Researcher: A tyrosine sits on a loop just past a strand of our target, a putative transcriptional regulator from Clostridium perfringens.

The target sequence is MNYKVFTIDDIKEILKKASDKYKLDATQIPVDVLSFDEVHGFAGFEADYFSVKYKRKVNSIYLKPVRFVFADILFKYKFPAKFVEHIVMHEYCHYFTSNQTKRDCGHNKEFKEYCNILNIPYKAHIDLKEYTDENSKYNKEEVYKYSITCKQCGFSWNRKRIKSVSDFESYNKCPYCGRREFDIKVNY

The starting design, a 64-residue minibinder, is MPELELDERTAEIRSDGDFRILRVDARDRSGRRHSVQLAIRKSNGRPTEDPLELLREYLREAQR

Co-folded model of the target and the binder:
Amino acid sequence: MNYKVFTIDDIKEILKKASDKYKLDATQIPVDVLSFDEVHGFAGFEADYFSVKYKRKVNSIYLKPVRFVFADILFKYKFPAKFVEHIVMHEYCHYFTSNQTKRDCGHNKEFKEYCNILNIPYKAHIDLKEYTDENSKYNKEEVYKYSITCKQCGFSWNRKRIKSVSDFESYNKCPYCGRREFDIKVNY
Amino acid sequence: MPELELDERTAEIRSDGDFRILRVDARDRSGRRHSVQLAIRKSNGRPTEDPLELLREYLREAQR
Repeated sequence: MNYKVFTIDDIKEILKKASDKYKLDATQIPVDVLSFDEVHGFAGFEADYFSVKYKRKVNSIYLKPVRFVFADILFKYKFPAKFVEHIVMHEYCHYFTSNQTKRDCGHNKEFKEYCNILNIPYKAHIDLKEYTDENSKYNKEEVYKYSITCKQCGFSWNRKRIKSVSDFESYNKCPYCGRREFDIKVNY
Repeated sequence: MPELELDERTAEIRSDGDFRILRVDARDRSGRRHSVQLAIRKSNGRPTEDPLELLREYLREAQR
């Protein structure tokens, strides 16, 4: 079990790695620190959703990311590294989901689906107790049988199971661009 | 989107349920006046960004 006192730079490095891996840049979004009493949970992602109406028609719906917030206690005390990494990735998933749907999805079914795509455990509340045991499932490396890459945009993700590899393109679309052409690598 | 120049003195912001609504007059290249409206849905309980600044960013992107 790796415990550490995180820094803001550690948080930003996790976001940079996620940005590189999942092709959605989060490195320009401000990162703020608030007291634990002011943050709902340990972290949050904030965005504005807007539309513009011109000539009596709505032109577009746009997501404007505002900030990530993190509770100050994450930077004052030692926490399991995987716990903090999960907190950060949970908020990145809110950003990713909001960007793809142009809506605040909270913890609904769409958010759960994007957690699965990004290989993040789906939890409405991330519980520290689940990370204090080295044998807990949240502290184990996952090995995924399938690696899927979109031929159009290069977005890639992992699955433990695919019901039918030959029919995958018929039942699935790229979570990033919506195309249905894939390379599927079998890892074991 | 045509190139629009905002007359920011005409900007009005109101609340409408879960939305903040900005209305502002603008002129196109020919001098014709238009009404532009931006509606923002608040999310995550935090104060939203300034609607006028959001509209400026949107127009810059749309007009290149």

How does the binder meet that tyrosine?

Modeller: It gathers M1, P2, L4 and H34 around the target's Y54. Its third strand pairs with the target's through backbone hydrogen bonds, from Q37, A39 and R41 to K53, S51 and Y49 respectively. Binder residues L38, I40, L54, L55 and Y58 cover the target's F50 and V52. All structures and outcomes here come from computation, not experiment.

Researcher: The first variant is D28N/S30R/Q37E/R60A. Of these, only Q37 has a steady contact, its backbone bond to the target's K53. What happens to binding?

Modeller: It is predicted to strengthen, and this becomes the current lead. E37 keeps the backbone bond and N28 grazes the target's Y54. The contacts hardly explain the gain, and no single substitution can take credit.

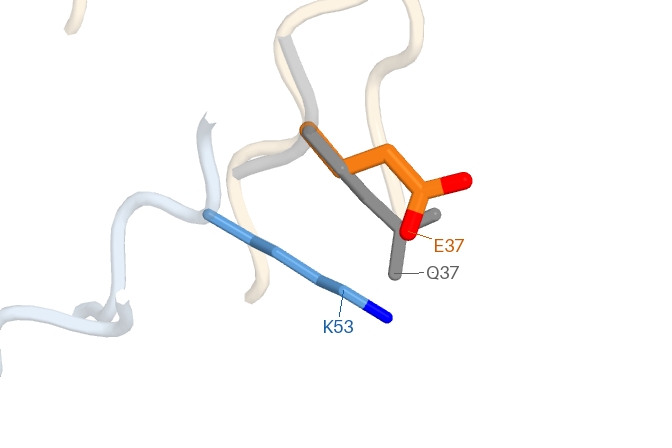
Q37E beside the target's K53, with the old side chain gray, the new one orange and target residues blue. These views use one predicted model apiece and draw its polar contacts as dashes; only those that persist from model to model count as bonds in the text.

Researcher: In the current lead, the binder's loop residue R46 lies near the target's K64, also positive. Does R46H help or hurt?

Modeller: Neither, by prediction, so R46 stays. H46 has no steady contact, and relieving the repulsion seems worth little in this pose.

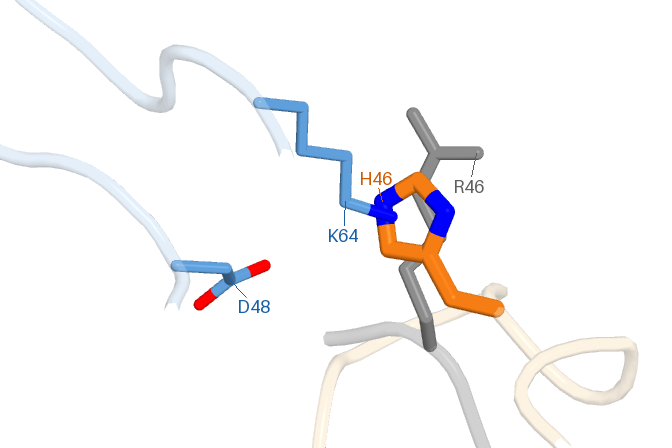
R46H with the target's D48 and K64.

Researcher: Strand residue V36 grazes the target's V52, K53 and Y54. Y58, on the helix, packs against its F50, V52 and I61 and hydrogen-bonds to N59. True or false: V36M/Y58L would favor binding.

Modeller: False; it is predicted to disfavor it strongly, leaving no reliable pose. Leucine lacks tyrosine's broad ring and hydroxyl, a plausible cause, though the longer methionine may contribute.

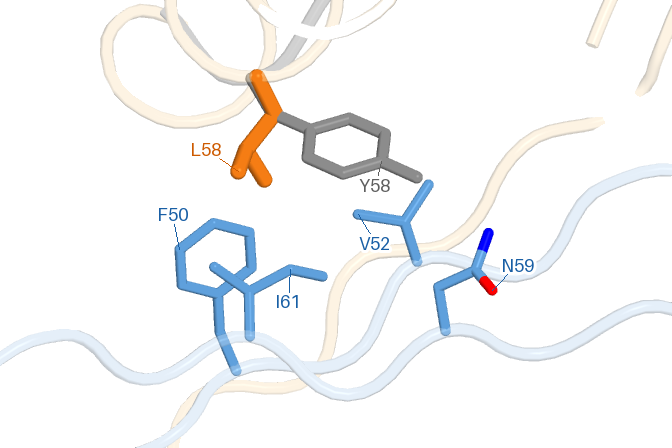
Y58L with the target's F50, V52, N59 and I61.

Researcher: P2 and H34 rest on the target's Y54, H34 also on K55. N28 brushes Y54, and P47 has no steady partner. Does P2D/N28D/H34N/P47V tend to improve or spoil binding?

Modeller: It seems to do neither in the model, and is not kept. D2 leaves Y54, but N34 retains histidine's contacts and V36 now packs on the tyrosine. The binder's R32 also nears K55, a like charge. This edge appears adaptable.

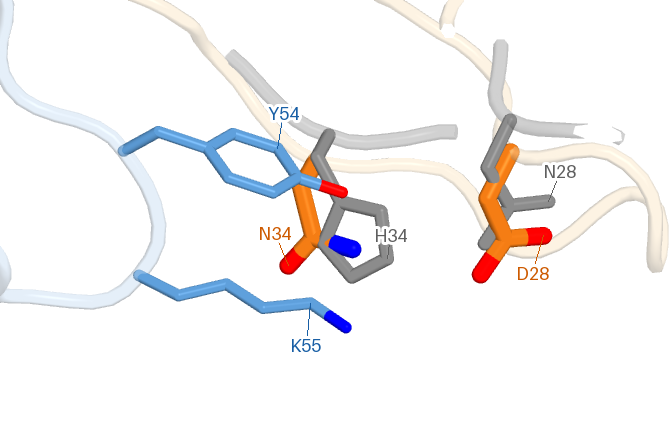
H34N and N28D with the target's Y54 and K55.

Researcher: L4 lies against the target's Y54, and L38 reaches from the paired strand to its F50 and V52. What does L4M/L38V do?

Modeller: Predicted binding becomes much weaker, with no dependable pose. Valine may be too short to cover both residues, but its effect cannot be separated from methionine's.

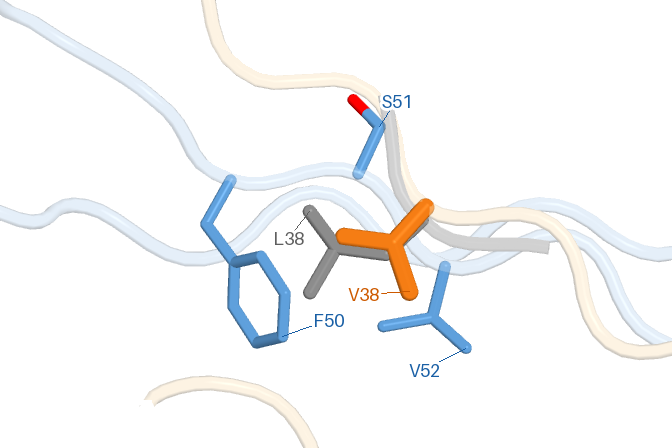
L38V with the target's F50, S51 and V52.

Researcher: Does P2L/L55Q help or hurt? P2 touches the target's Y54, and the helix residue L55 its V52.

Modeller: It hurts badly in the prediction, and no convincing complex forms. Since an earlier variant tolerates losing P2, suspicion falls on the polar glutamine facing a nonpolar valine.

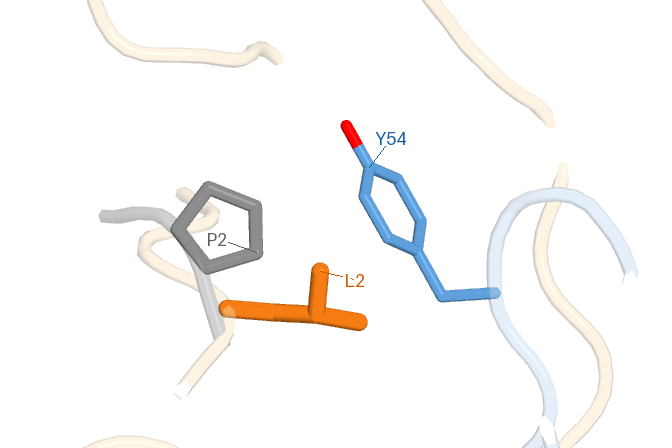
P2L beside the target's Y54.

Researcher: I40, on the paired strand, packs against the target's F50. True or false: I40E would favor binding.

Modeller: False; modelled binding is far worse and the pose uncertain. Burying a carboxylate against a phenyl ring is probably costly, and the target's D48 is nearby.

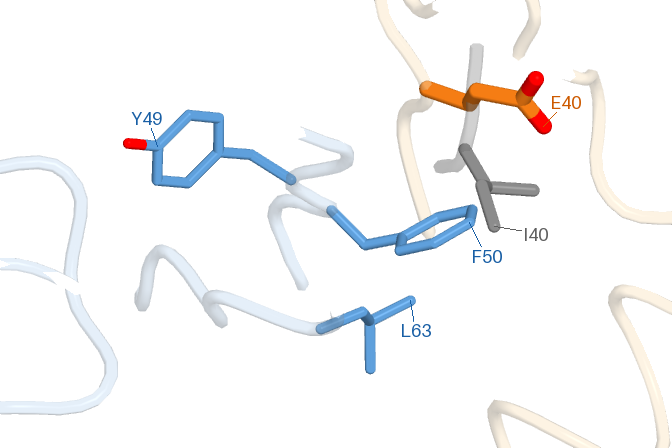
I40E with the target's Y49, F50 and L63.

Researcher: Is P2S/R46D likely to improve or spoil binding? It alters the proline on the target's Y54 and the arginine near its K64.

Modeller: Neither, as computed, so the current lead stands. Neither new residue holds a steady contact, while the binder's S43 bonds to the target's D48 and its E49 packs on L63. Both old side chains look dispensable in this setting.

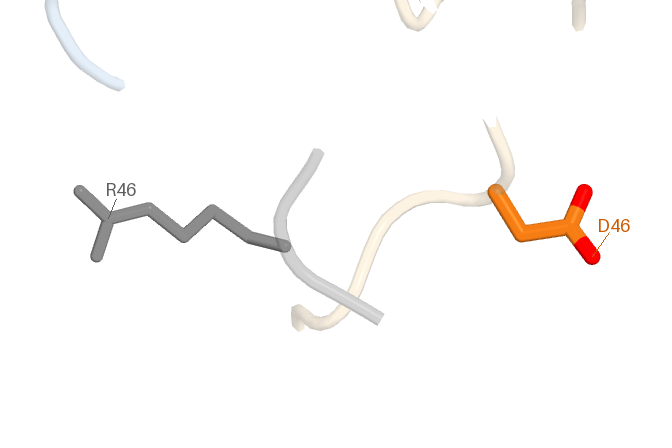
R46D, with no target residue close enough to be drawn.

Researcher: L55 packs against the target's V52. What follows from L55I?

Modeller: Much weaker predicted binding, without a trustworthy pose. Isoleucine is just as nonpolar, but branches nearer the backbone, which may suit the helix or the packing less well.

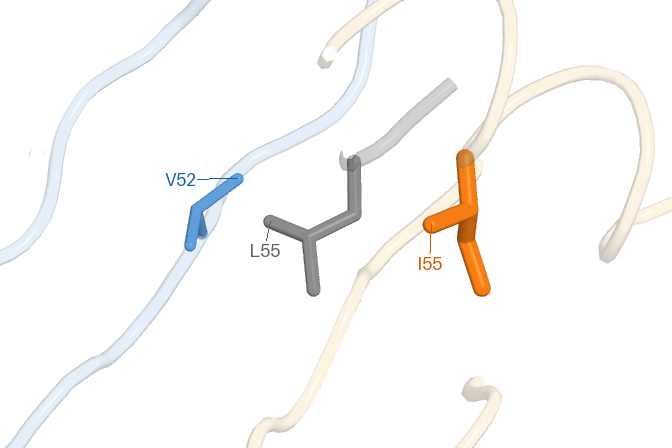
L55I beside the target's V52.

Researcher: At that same contact with V52, does L55F help or hurt?

Modeller: It is expected to hurt greatly, again leaving the pose unresolved. With glutamine, isoleucine and phenylalanine all in much poorer variants, I infer that this position needs leucine's shape as well as its hydrophobicity.

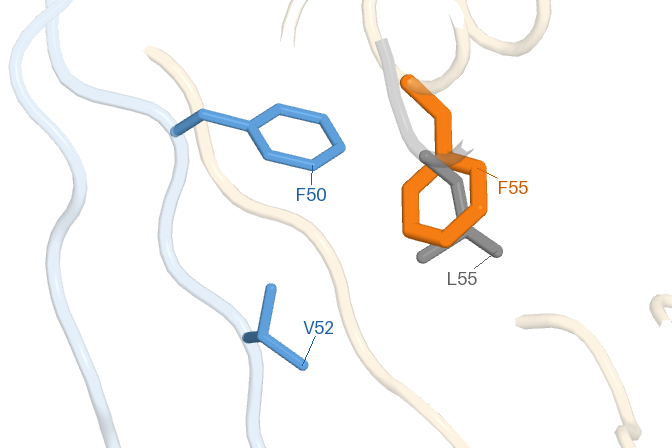
L55F with the target's F50 and V52.

Researcher: E37 pairs with the target's K53, L38 covers F50 and V52, N44 rests on D48, and E49 skims L63 and K64. True or false: E37K/L38S/N44V/E49K would favor binding.

Modeller: False; the prediction is far worse, with no settled pose. Serine would leave the nonpolar patch poorly covered, and the new lysines could repel the target's. Any of these may be responsible.

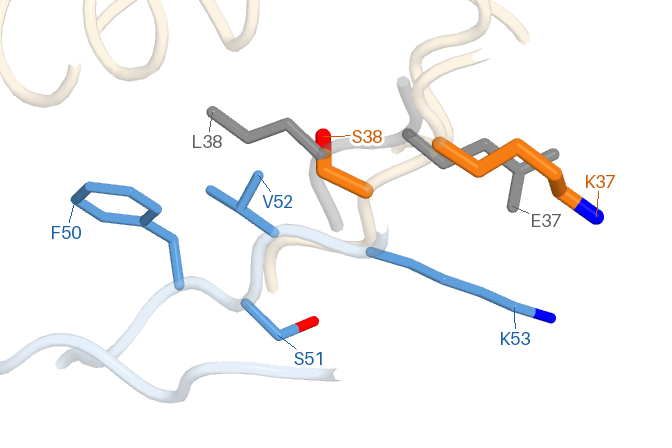
L38S and E37K with the target's F50, S51, V52 and K53.

Researcher: L4 meets the target's Y54, L38 its F50 and V52, and I40 its F50, while R46 is near K64. Would L4R/L38I/I40R/R46M improve or spoil binding?

Modeller: It is predicted to spoil it severely, and the binder has no clear placement. I40R again puts a charge against F50, consistent with I40E, although the other substitutions cloud the cause.

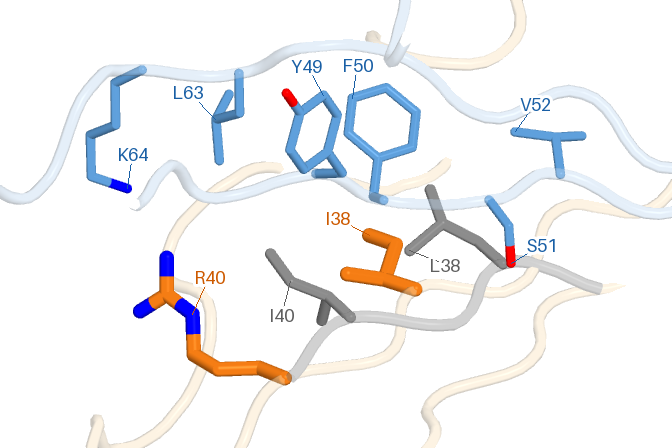
L38I and I40R with the target's F50, V52, L63 and K64.

Researcher: Strand residue S35 only brushes the target's K53 and Y54. What is the effect of S35Y?

Modeller: Predicted binding is essentially unchanged, so serine stays. Tyrosine makes the same glancing contacts, suggesting that its ring finds little to pack against.

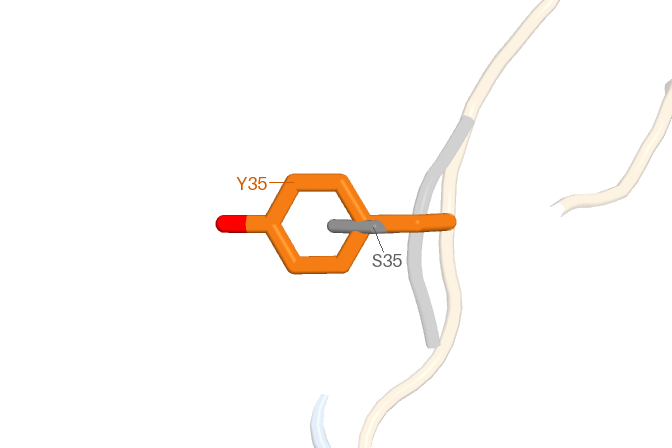
S35Y, with no target residue near enough to be shown.

Researcher: R32 has no steady contact, and A39 is backbone-bonded to the target's S51. Does R32E/A39Y help or hurt?

Modeller: It helps in the model, and becomes the current lead. E32 forms a salt bridge with the target's K55, while Y39 keeps the backbone bond and packs on K53. The binder's M1 gains contact with V52 and V36 with Y54, though L38 loses V52 and I40 loses F50. Complementing the lysines, by charge and by a ring against the aliphatic chain, probably outweighs those losses; each substitution's share is unknown.

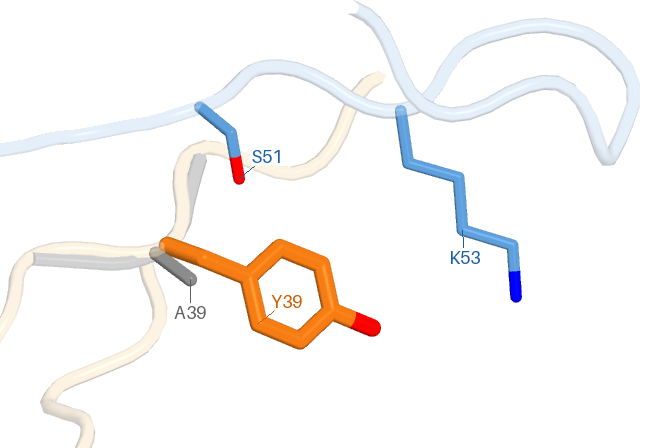
A39Y with the target's S51 and K53.

Researcher: Now E32 and the helix's E57 form salt bridges with the target's K55 and K64. P2 lies on Y54, and R46 near the target's R67. True or false: P2V/E32W/R46W/E57W would favor binding.

Modeller: False; it is predicted to disfavor it sharply, with no credible pose. Losing those bridges and accommodating bulky tryptophans are both plausible causes.

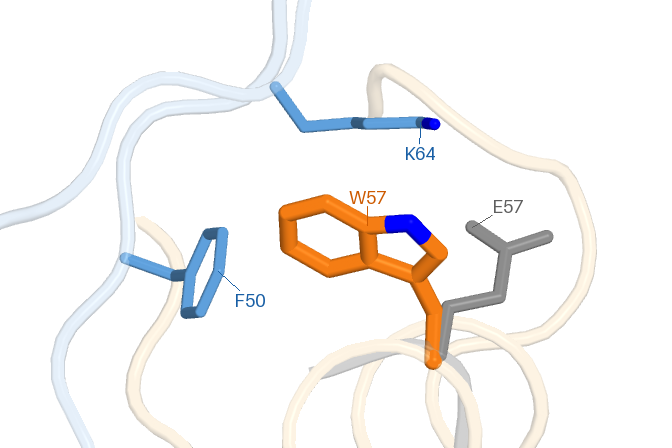
E57W with the target's F50 and K64.

Researcher: The binder's loop residue E49 has no steady contact in the current lead. Does E49T tend to improve or spoil binding?

Modeller: It improves predicted binding greatly and is carried forward. T49 hydrogen-bonds to the target's D48 through both backbone and side chain. L38 regains V52, and I40 packs on D48 and F50. Replacing an acid with a small hydrogen-bond donor probably lets the loop settle against the aspartate.

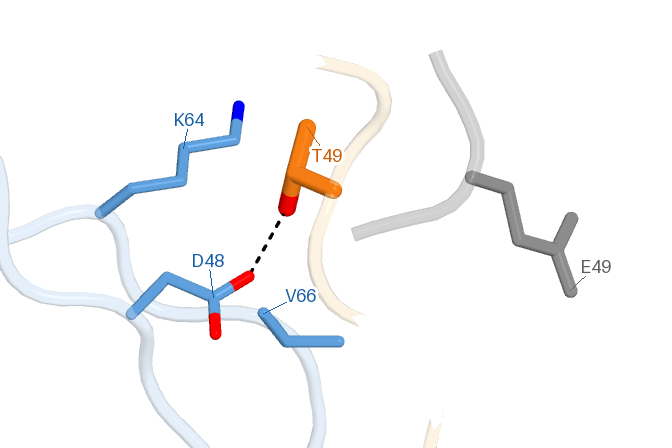
E49T with the target's D48, K64 and V66.

Researcher: The binder's R46 now packs on the target's E46, forms salt bridges with E46 and D48, and bonds to the backbone of A47. What does R46Y do?

Modeller: Binding is predicted to become much weaker. Y46 has no steady contact, and the packing that L38 and I40 just gained disappears. The arginine appears to anchor this end now, whereas histidine and aspartate replace it harmlessly in the earlier pose, where it lacks these bridges.

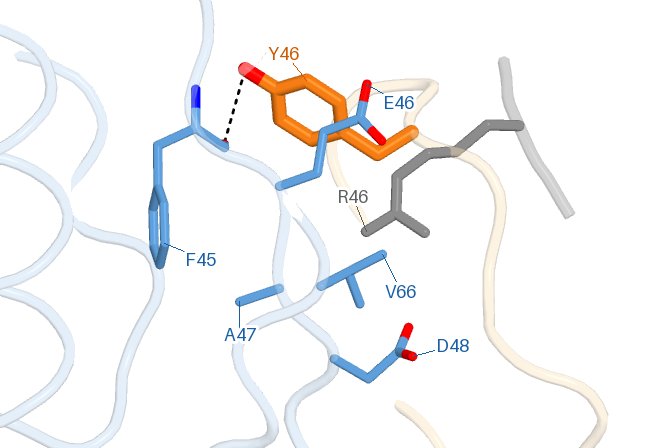
R46Y with the target's E46, A47 and D48.

Researcher: With L4 on the target's Y54 and L38 on its F50 and V52, does L4V/L38R help or hurt?

Modeller: It hurts heavily in the prediction, leaving no reliable complex. Arginine would bring charge into the nonpolar patch. Every variant altering L38 fares much worse, but none alters it alone.

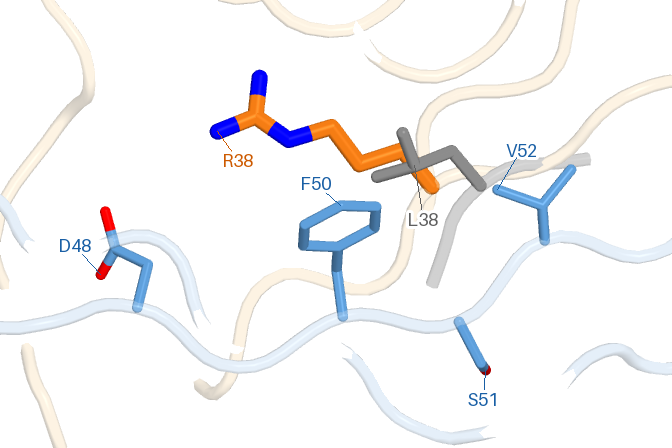
L38R with the target's D48, F50, S51 and V52.

Researcher: Which design comes out best?

Modeller: The one carrying D28N/S30R/R32E/Q37E/A39Y/E49T/R60A, which has a confidently modelled interface and far better predicted binding than the start.

Its sequence is MPELELDERTAEIRSDGDFRILRVDARNRRGERHSVELYIRKSNGRPTTDPLELLREYLAEAQR

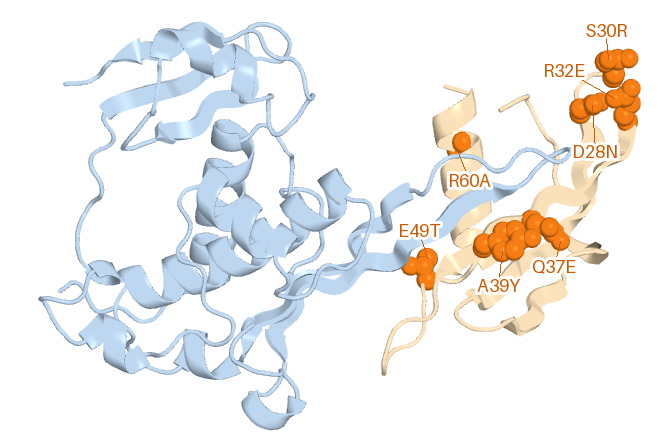
The final complex, with the target pale blue, the binder pale orange and side chains that differ from the start as orange spheres.

Researcher: What does this target want from a binder?

Modeller: The predictions favor backbone pairing through binder positions 37, 39 and 41, with closely fitting hydrophobic side chains over the target's F50 and V52. The evidence is clearest for I40 and L55; L38 and Y58 are supported only by combined substitutions.

Around that core, they favor a small hydrogen-bond donor at binder position 49 and, alongside it, arginine at 46 for the target's acidic E46 and D48. Less certainly, they favor glutamates at 32 and 57 for its K55 and K64, and tyrosine at 39 against K53. The cover on the target's Y54 seems more forgiving at binder positions 2 and 34, though L4 is safest kept.

They argue against charged or polar groups on the nonpolar patch, reshaping L55 even conservatively, and replacing R46 once it holds its salt bridges.